# Fitting an antibody to a DUF2384 surface

How can one binding site satisfy charged side chains, exposed backbone and a hydrophobic patch, all close together? Covering nonpolar surface is usually favorable, but a polar group that loses its water needs a new partner. This is the problem that a DUF2384 domain-containing protein from Cytophagales poses for an antibody Fv.

Target sequence: MTVRMVNERLGGYGVLKHAVNNSFDLALLAEKGIPKAAIQHLADSAGIDAREIIALLPVTPRNLLRYDETDLLSNVVSDHLIALADLFAVGTRVLGNEYFLDWLHREILALGNEKPIHYLRTHAGIDLVKTELGRMEHGIFA

Starting design: VH: QVQLVQSGAEVKKPGASVKVSCKAFGYTFTRYGIHWVRQAPGQGLEWVGWISDNGVLANYAQKFQGRVTMTRDTSISTAYMELSRLRSDDTAVYYCARSIFGPRGLAIWGQGTMVTVSS VL: DIQMTQSPSSVSASVGDRVTIACRASESISNYLNWYQQRPGKAPQLLIYAASTLQSGVPSRFSGSGSGTDFTLTINSLQPEDFATYYCQQNQGFTFTFGGGTKLEIK

Predicted complex (target, then binder):
């Protein structure tokens, strides 16, 4: 996990209002909650529609309409958003931004002939997709 | 306007290496990967490989594995293809190309670089 | 690597004719197929991507169809400028293999 890249994808200090220099800082952010504004920052940095990011979170879009941009998301939602930011950082590093976006929406044989984005609603699914990206990175360079 | 401009023609002996350059103009170089495609005289198009927009991943057609290396230098918006252990059947025009978006279609092509391998 | 087979290797036709060119993949590639036109002495030009989507600026007399393993390019009302070689290309996964090409001669 590249903590700097996760921090930047969530909007950095200007959005998070806390210094994020290590994994301990990310754990504390998940406990305190991340501002709703971080969702749009992740979407923008990934080049993905914010509605698509929201569909991956353990919260209803209706419930999110009650939040102002500075309101803190729940611990569960914040933790999942951090996990998505980490995955997107890994995918972009391995495949580049252009290819990673296309890859997320293509049926991948190694993932049961499903689109990687369909796995991203759970931590287990995120881990599955990260593992596949790791295999691609090491297998291609090995 | 969006444009890819390649280095000039090369003449090489068997066993040598060649490095072809492809300079990008008119778009954000770091947003797109670069493909390389060759065409031997009188023959069809043959995909050689691709390098990602950040240069971390490169993938090559099986027949070129171990002989080709693709790199990029973002400071001068230039991609490179180096082919080693040249043979006479490597004589071809080598094109660089960029996609519309993702690995979909190759919409932007360089002018081609003739590489001739002869003894 | 997925292999792409084009047929015919060449075709002669008259201006105004309807021409079809076939492309077959060695395994299913969904709709991840592109078509290119190459005029003599020129770099290829993208005509169609995603099996059936026309690239911007391509005349509507060109159309593509198919999915899975069997694809066609159709040129309706052939024009003199359509004298060229046509290539299909699959882009399933991270390999991008071309078909052998079809040379279209106007007669």
């Amino acid at each position: 996990m590249t903590v700097r890249m996760v921090n930047e994808r969530l909007g950095g200090y200007g959005v998070l209002k806390h210094a994020v220099n290590n994994s301990f800082d990310l754990a504390l952010l998940a406990e305190k909650g991340i501002p709703k504004a971080a969702i749009q920052h992740l979407a923008d940095s990934a080049g993905i529609d914010a509605r698509e990011i929201i569909a991956l979170l353990p919260v209803t879009p209706r419930n999110l309409l009650r939040y102002d941009e500075t309101d803190l998301l729940s611990n569960v939602v914040s933790d999942h958003l951090i996990a998505l930011a980490d995955l997107f950082a890994v995918g972009t590093r391995v495949l580049g931004n252009e290819y990673f976006l296309d890859w997320l929406h293509r049926e991948i044989l190694a993932l049961g002939n499903e689109k990687p984005i369909h796995y991203l609603r759970t931590h287990a699914g995120i881990d599955l997709v990260k593992t596949e990206l790791g295999r691609m990175e090491h297998g291609i360079f090995a | 306007q969006v444009q890819l401009v390649q280095s000039g023609a090369e003449v090489k002996k068997p066993g040598a290496s060649v490095k072809v350059s492809c300079k990008a103009f008119g778009y954000t170089f770091t947003r797109y990967g670069i493909h390389w495609v060759r065409q031997a005289p009188g023959q069809g198009l043959e995909w050689v490989g691709w390098i990602s927009d950040n240069g971390v991943l490169a993938n090559y057609a099986q027949k070129f594995q171990g002989r080709v290396t693709m790199t990029r230098d973002t400071s001068i918006s230039t991609a490179y293809m180096e082919l080693s252990r040249l043979r006479s059947d490597d004589t071809a025009v080598y094109y660089c190309a960029r996609s519309i978006f993702g690995p979909r279609g190759l919409a932007i092509w360089g002018q081609g670089t003739m590489v001739t391998v002869s003894s | 690597d997925i292999q792409m087979t084009q047929s015919p290797s060449s075709v002669s036709a008259s201006v105004g004719d309807r021409v079809t060119i076939a492309c077959r993949a060695s395994e299913s590639i969904s709709n991840y197929l592109n078509w290119y036109q190459q005029r003599p002495g020129k770099a290829p030009q993208l005509l169609i991507y995603a099996a059936s989507t026309l690239q911007s600026g391509v005349p509507s007399r060109f159309s593509g169809s198919g999915s899975g393993t069997d694809f066609t390019l159709t040129i309706n009302s052939l024009q003199p400028e359509d004298f060229a070689t046509y290539y299909c290309q699959q882009n399933q996964g991270f390999t991008f293999t071309f078909g052998g090409g079809t040379k279209l001669e106007i007669k």

Every structure and change in binding described here comes from computation, and none from a laboratory measurement. Antibody residues are marked HC (heavy chain) or LC (light chain) and numbered sequentially along each chain. Each trial alters the baseline, the best design so far, and is compared with it.

## The heavy-chain loops

Trial 1. In CDR-H3, HC F101 rests against target L101. What does a larger ring, HC F101W, do?

Prediction: Predicted affinity is lower, and the baseline stays. The variant has no reliable binding pose, so it is only an inference that tryptophan is too bulky here.

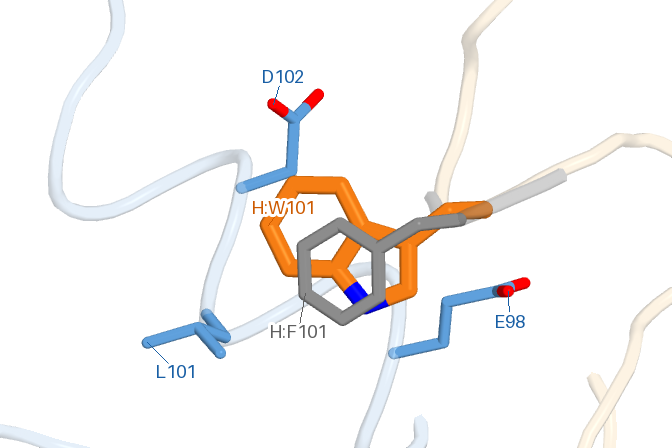
HC F101W is shown with target E98, L101 and D102, with the old side chain gray, the new one orange and target residues blue. Here and below, any dashes link polar atoms that lie close in one sampled model; the text goes by what most predictions agree on, which may be fewer bonds.

Trial 2. HC L57, in CDR-H2, contacts target V94, L95, I140 and F141. How does HC L57E fare?

Prediction: It scores below the baseline and is dropped. No dependable pose emerges, but a carboxylate probably gains too little from these nonpolar neighbors to repay the loss of its water.

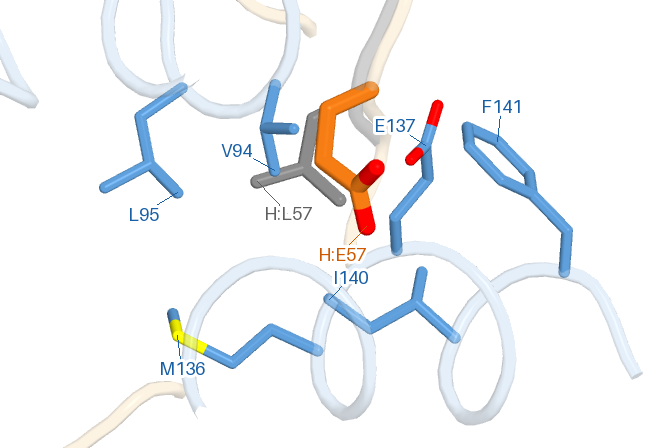
HC L57E is laid onto the baseline's pose, near target V94, L95, I140 and F141.

Trial 3. What follows from HC R31K/Y32A/D53P, spanning CDR-H1 and CDR-H2?

Prediction: The variant is expected to be a weaker binder and is set aside. In the baseline, HC R31 grazes target E98, HC Y32 packs against it, and HC D53 hydrogen-bonds to the backbone of target N97 and E98. Alanine removes the ring and proline cannot make those bonds. Either might matter, but the new pose is uncertain.

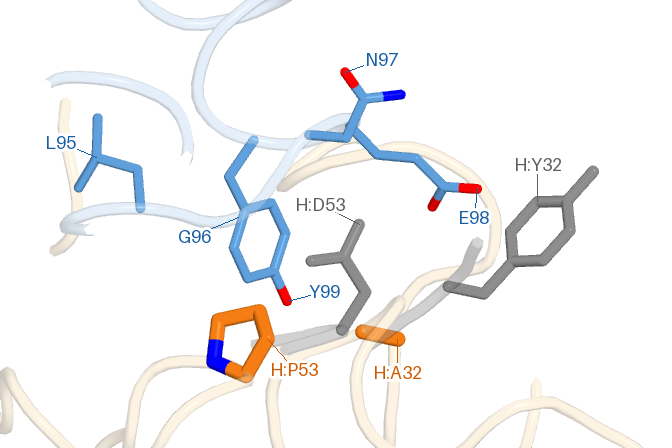
HC D53P and Y32A appear with target L95 through Y99.

Trial 4. How does HC L57N/R104F with LC S30R compare?

Prediction: Predicted affinity is lower, so none is kept. Originally HC L57 covers the hydrophobic patch, HC R104 forms a salt bridge with target D102, and LC S30 has no steady partner. Phenylalanine cannot keep that bridge, a plausible cost, though the mutations are not separated and the variant cannot be placed reliably.

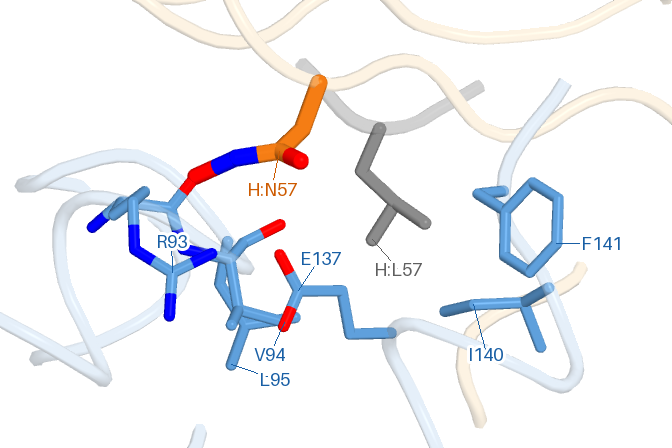
HC L57N is drawn among target residues including V94, L95, I140 and F141.

## Where the heavy and light chains share the site

Trial 5. What is the effect of HC S52T/R104Y with LC Q92Y?

Prediction: This combination scores below the baseline, which stands. Its binding geometry is unresolved. Beforehand, HC S52 only brushes target L95 and G96, as LC Q92 does target R106 and E107. Losing the HC R104 salt bridge is again a possible cause.

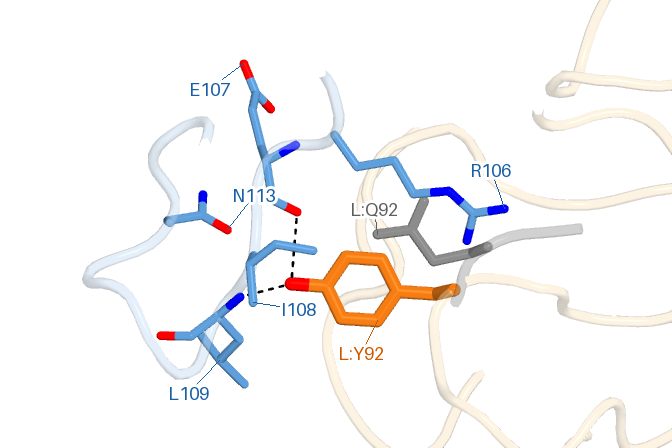
LC Q92Y is shown beside target R106 through L109 and N113.

Trial 6. What happens with HC L57N and LC S30N/N91D?

Prediction: Predicted affinity is much higher, and this becomes the baseline. HC N57 trades much of leucine's packing for hydrogen bonds to the backbone of target R93 and V94, while still touching target F141. LC N30 reaches target N113 with a hydrogen bond. LC D91 keeps the backbone hydrogen bond to target R106 and adds a salt bridge to it.

Nearby, LC Y32 gains hydrogen bonds to target E107, while HC N54 loses its bond to target R93. Better pairing of polar groups likely explains the gain, but no single mutation can take the credit.

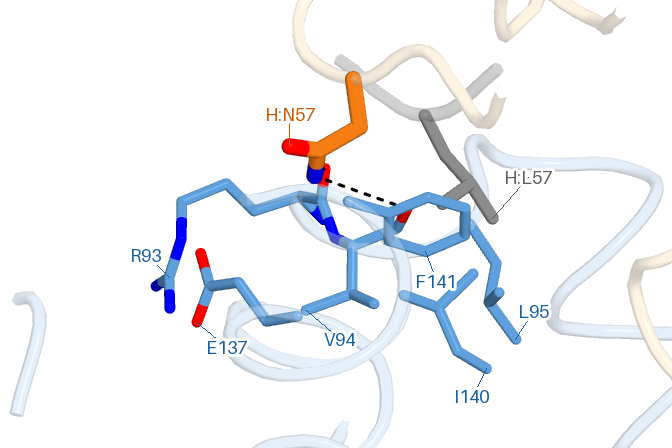
HC L57N appears with target residues including R93, V94 and F141.

Trial 7. Does HC R31K matter on its own?

Prediction: Predicted affinity is essentially unchanged, and the baseline stays. Lysine keeps the positive charge and, like arginine, only skims target E98. New contacts from HC V56 to target R93 and from LC G93 to target Y99 bring no evident benefit.

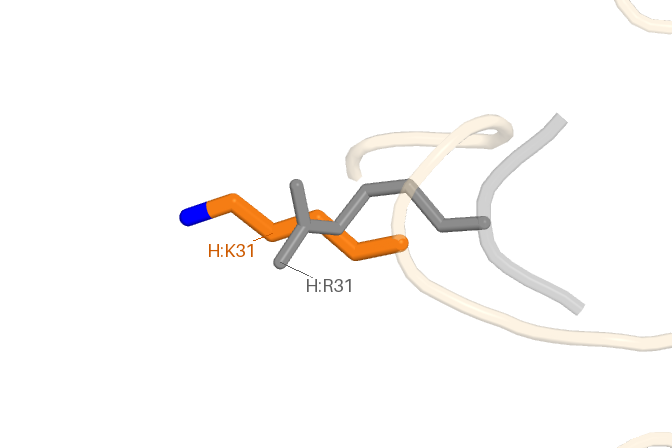
HC R31K is shown with no target residue near enough to draw.

Trial 8. LC F94, in CDR-L3, lies against target L95, Y99, M136 and I140. What does LC F94T do?

Prediction: The variant scores above the baseline and replaces it. Threonine retains only the contact with target M136, and LC Y32 loses a hydrogen bond to target E107. However, the LC G93 backbone now bonds to target Y99, HC V56 meets target R93, and HC F101 meets target D102. The smaller residue may let the loops settle differently, but similar gains made no difference in trial 7, so the contacts explain this poorly.

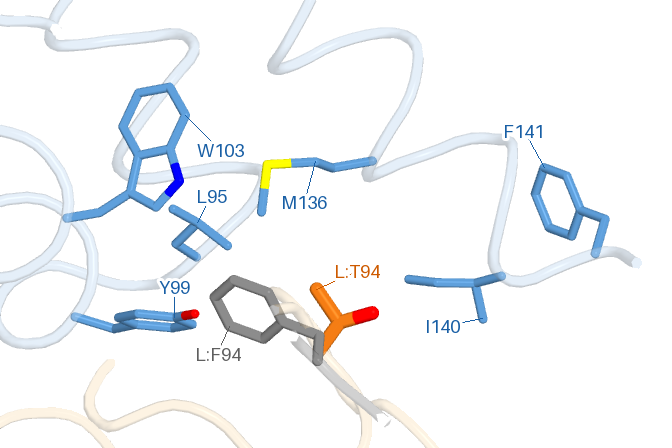
LC F94T is drawn with target residues including L95, Y99, M136 and I140.

## Around the target's acidic helix

Trial 9. How does the design respond to HC R31K/G102I/R104K?

Prediction: It is expected to be a much weaker binder, and the mutations are discarded. No trustworthy pose is found. In the baseline, the HC G102 backbone hydrogen-bonds to target E98, and a branched side chain could obstruct that approach. Lysine at HC 104 keeps the charge but may reach target D102 less well. HC R31K, neutral earlier, is the least likely cause.

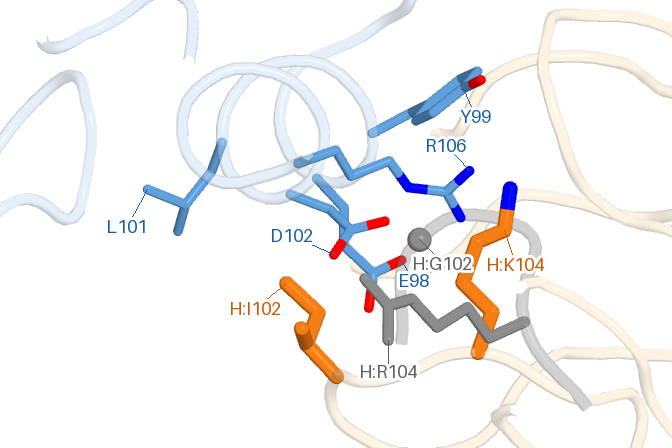
HC G102I and R104K are laid onto the baseline's pose, near target E98, D102 and R106.

Trial 10. What about HC N54H/N59D/G102A?

Prediction: Predicted affinity is far lower, leaving the baseline in place. Before mutation, HC N54 bonds to the backbone of target T92, and HC N59 has no lasting contact. The new contacts cannot be assigned. Even a methyl group may be too much at HC 102, though the histidine or the added negative charge could also be responsible.

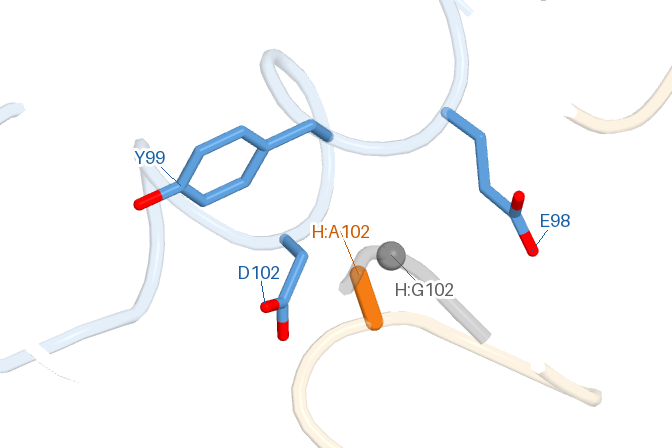
HC G102A is superimposed on the baseline's pose beside target E98, Y99 and D102.

Trial 11. What do the larger side chains of HC D53H/V56W and LC Y32W bring?

Prediction: The design scores far below the baseline and is not kept. In the baseline, HC D53 bonds to the backbone of target N97 and E98, HC V56 touches target R93, and LC Y32 lies against target R106 while bonding to the backbone of target E107. Bulkier rings may disrupt this arrangement, but there is no credible pose to confirm it.

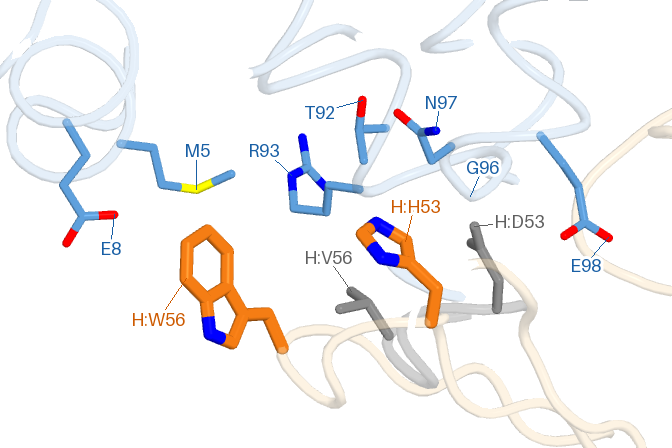
HC D53H and V56W appear with target residues including T92, R93, N97 and E98.

Trial 12. What results from HC R31K/P103N together with the reversal LC T94F?

Prediction: Predicted affinity is higher, and all three mutations enter the baseline. HC K31 still grazes target E98, and HC N103 packs against target Y99 as proline did. LC F94 touches target V94 and L95 as well as M136. The HC G102 backbone gains a hydrogen bond to target R106, and LC Y32 regains its bond to target E107.

This design differs from the trial 7 variant only by HC P103N, which points to that mutation as helpful. Removing proline's ring may free the neighboring backbone to bond.

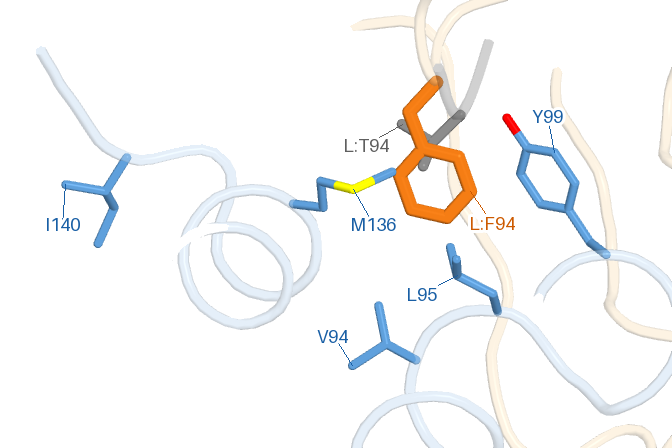
LC T94F is shown with target V94, L95, Y99, M136 and I140.

## The fringes of CDR-H3 and CDR-L3

Trial 13. HC S99 now makes only glancing contact with target E98. What does HC S99F change?

Prediction: A much weaker binder is expected, so serine stays. Phenylalanine engages target E98 no better. HC G102 loses its hydrogen bond to that residue, and HC V56 and F101 lose packing, although HC W50 and N57 gain contacts. The ring probably displaces CDR-H3.

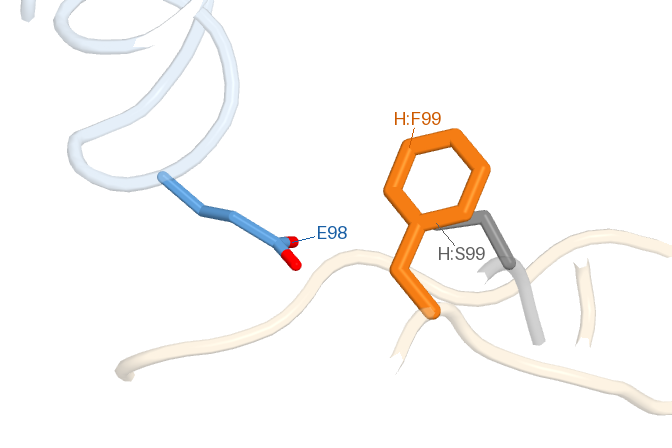
HC S99F is drawn next to target E98.

Trial 14. How does LC Q92Y behave alone?

Prediction: It scores below the baseline and is dropped. Glutamine lightly touches target Y99, R106 and L109, whereas tyrosine packs against target L109 and bonds to its backbone. Meanwhile, HC N54 loses its bond to target T92. The local gain may come at the expense of fit elsewhere.

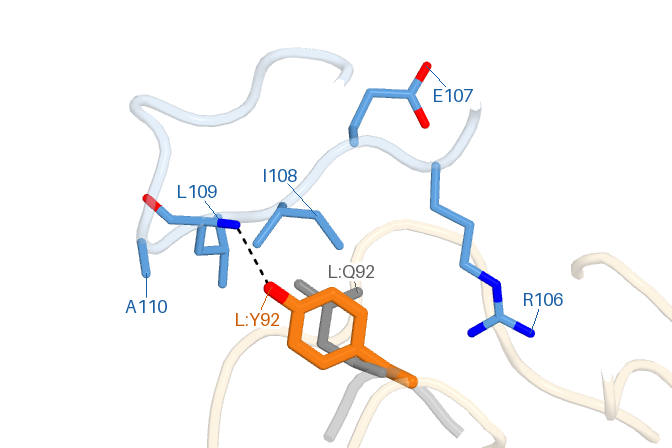
LC Q92Y appears beside target R106 through A110.

## The whole interface

The best design comes from trial 12. It carries HC R31K/L57N/P103N and LC S30N/N91D, has a confidently modelled interface, and has far higher predicted affinity than the start.

Final design: VH: QVQLVQSGAEVKKPGASVKVSCKAFGYTFTKYGIHWVRQAPGQGLEWVGWISDNGVNANYAQKFQGRVTMTRDTSISTAYMELSRLRSDDTAVYYCARSIFGNRGLAIWGQGTMVTVSS VL: DIQMTQSPSSVSASVGDRVTIACRASESINNYLNWYQQRPGKAPQLLIYAASTLQSGVPSRFSGSGSGTDFTLTINSLQPEDFATYYCQQDQGFTFTFGGGTKLEIK

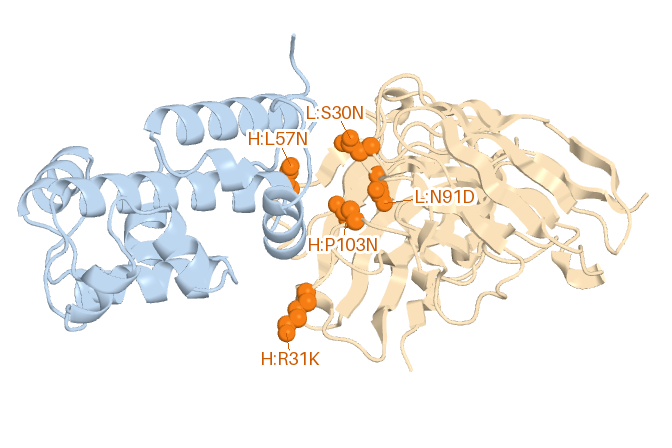
The final complex shows the target in pale blue, the antibody in pale orange and side chains that differ from the start as orange spheres.

The predictions favor small polar side chains at HC D53, N54 and N57 that bond to the target's backbone. They favor complementary charges, with HC R104 facing target D102 and LC D91 facing target R106, supported by hydrogen bonds from LC N30 and Y32 around target E107 and N113. Aromatic HC W50 and LC F96 cover target Y99, while LC 94 accepts phenylalanine or threonine against target M136. CDR-H3 does best with glycine at HC 102 and asparagine at HC 103.

The predictions argue against extra bulk at HC 99, HC 101 and LC 92, and against a negative charge at HC 57. Replacing HC D53, G102 or R104 also looks risky, although those positions change only in combination with others.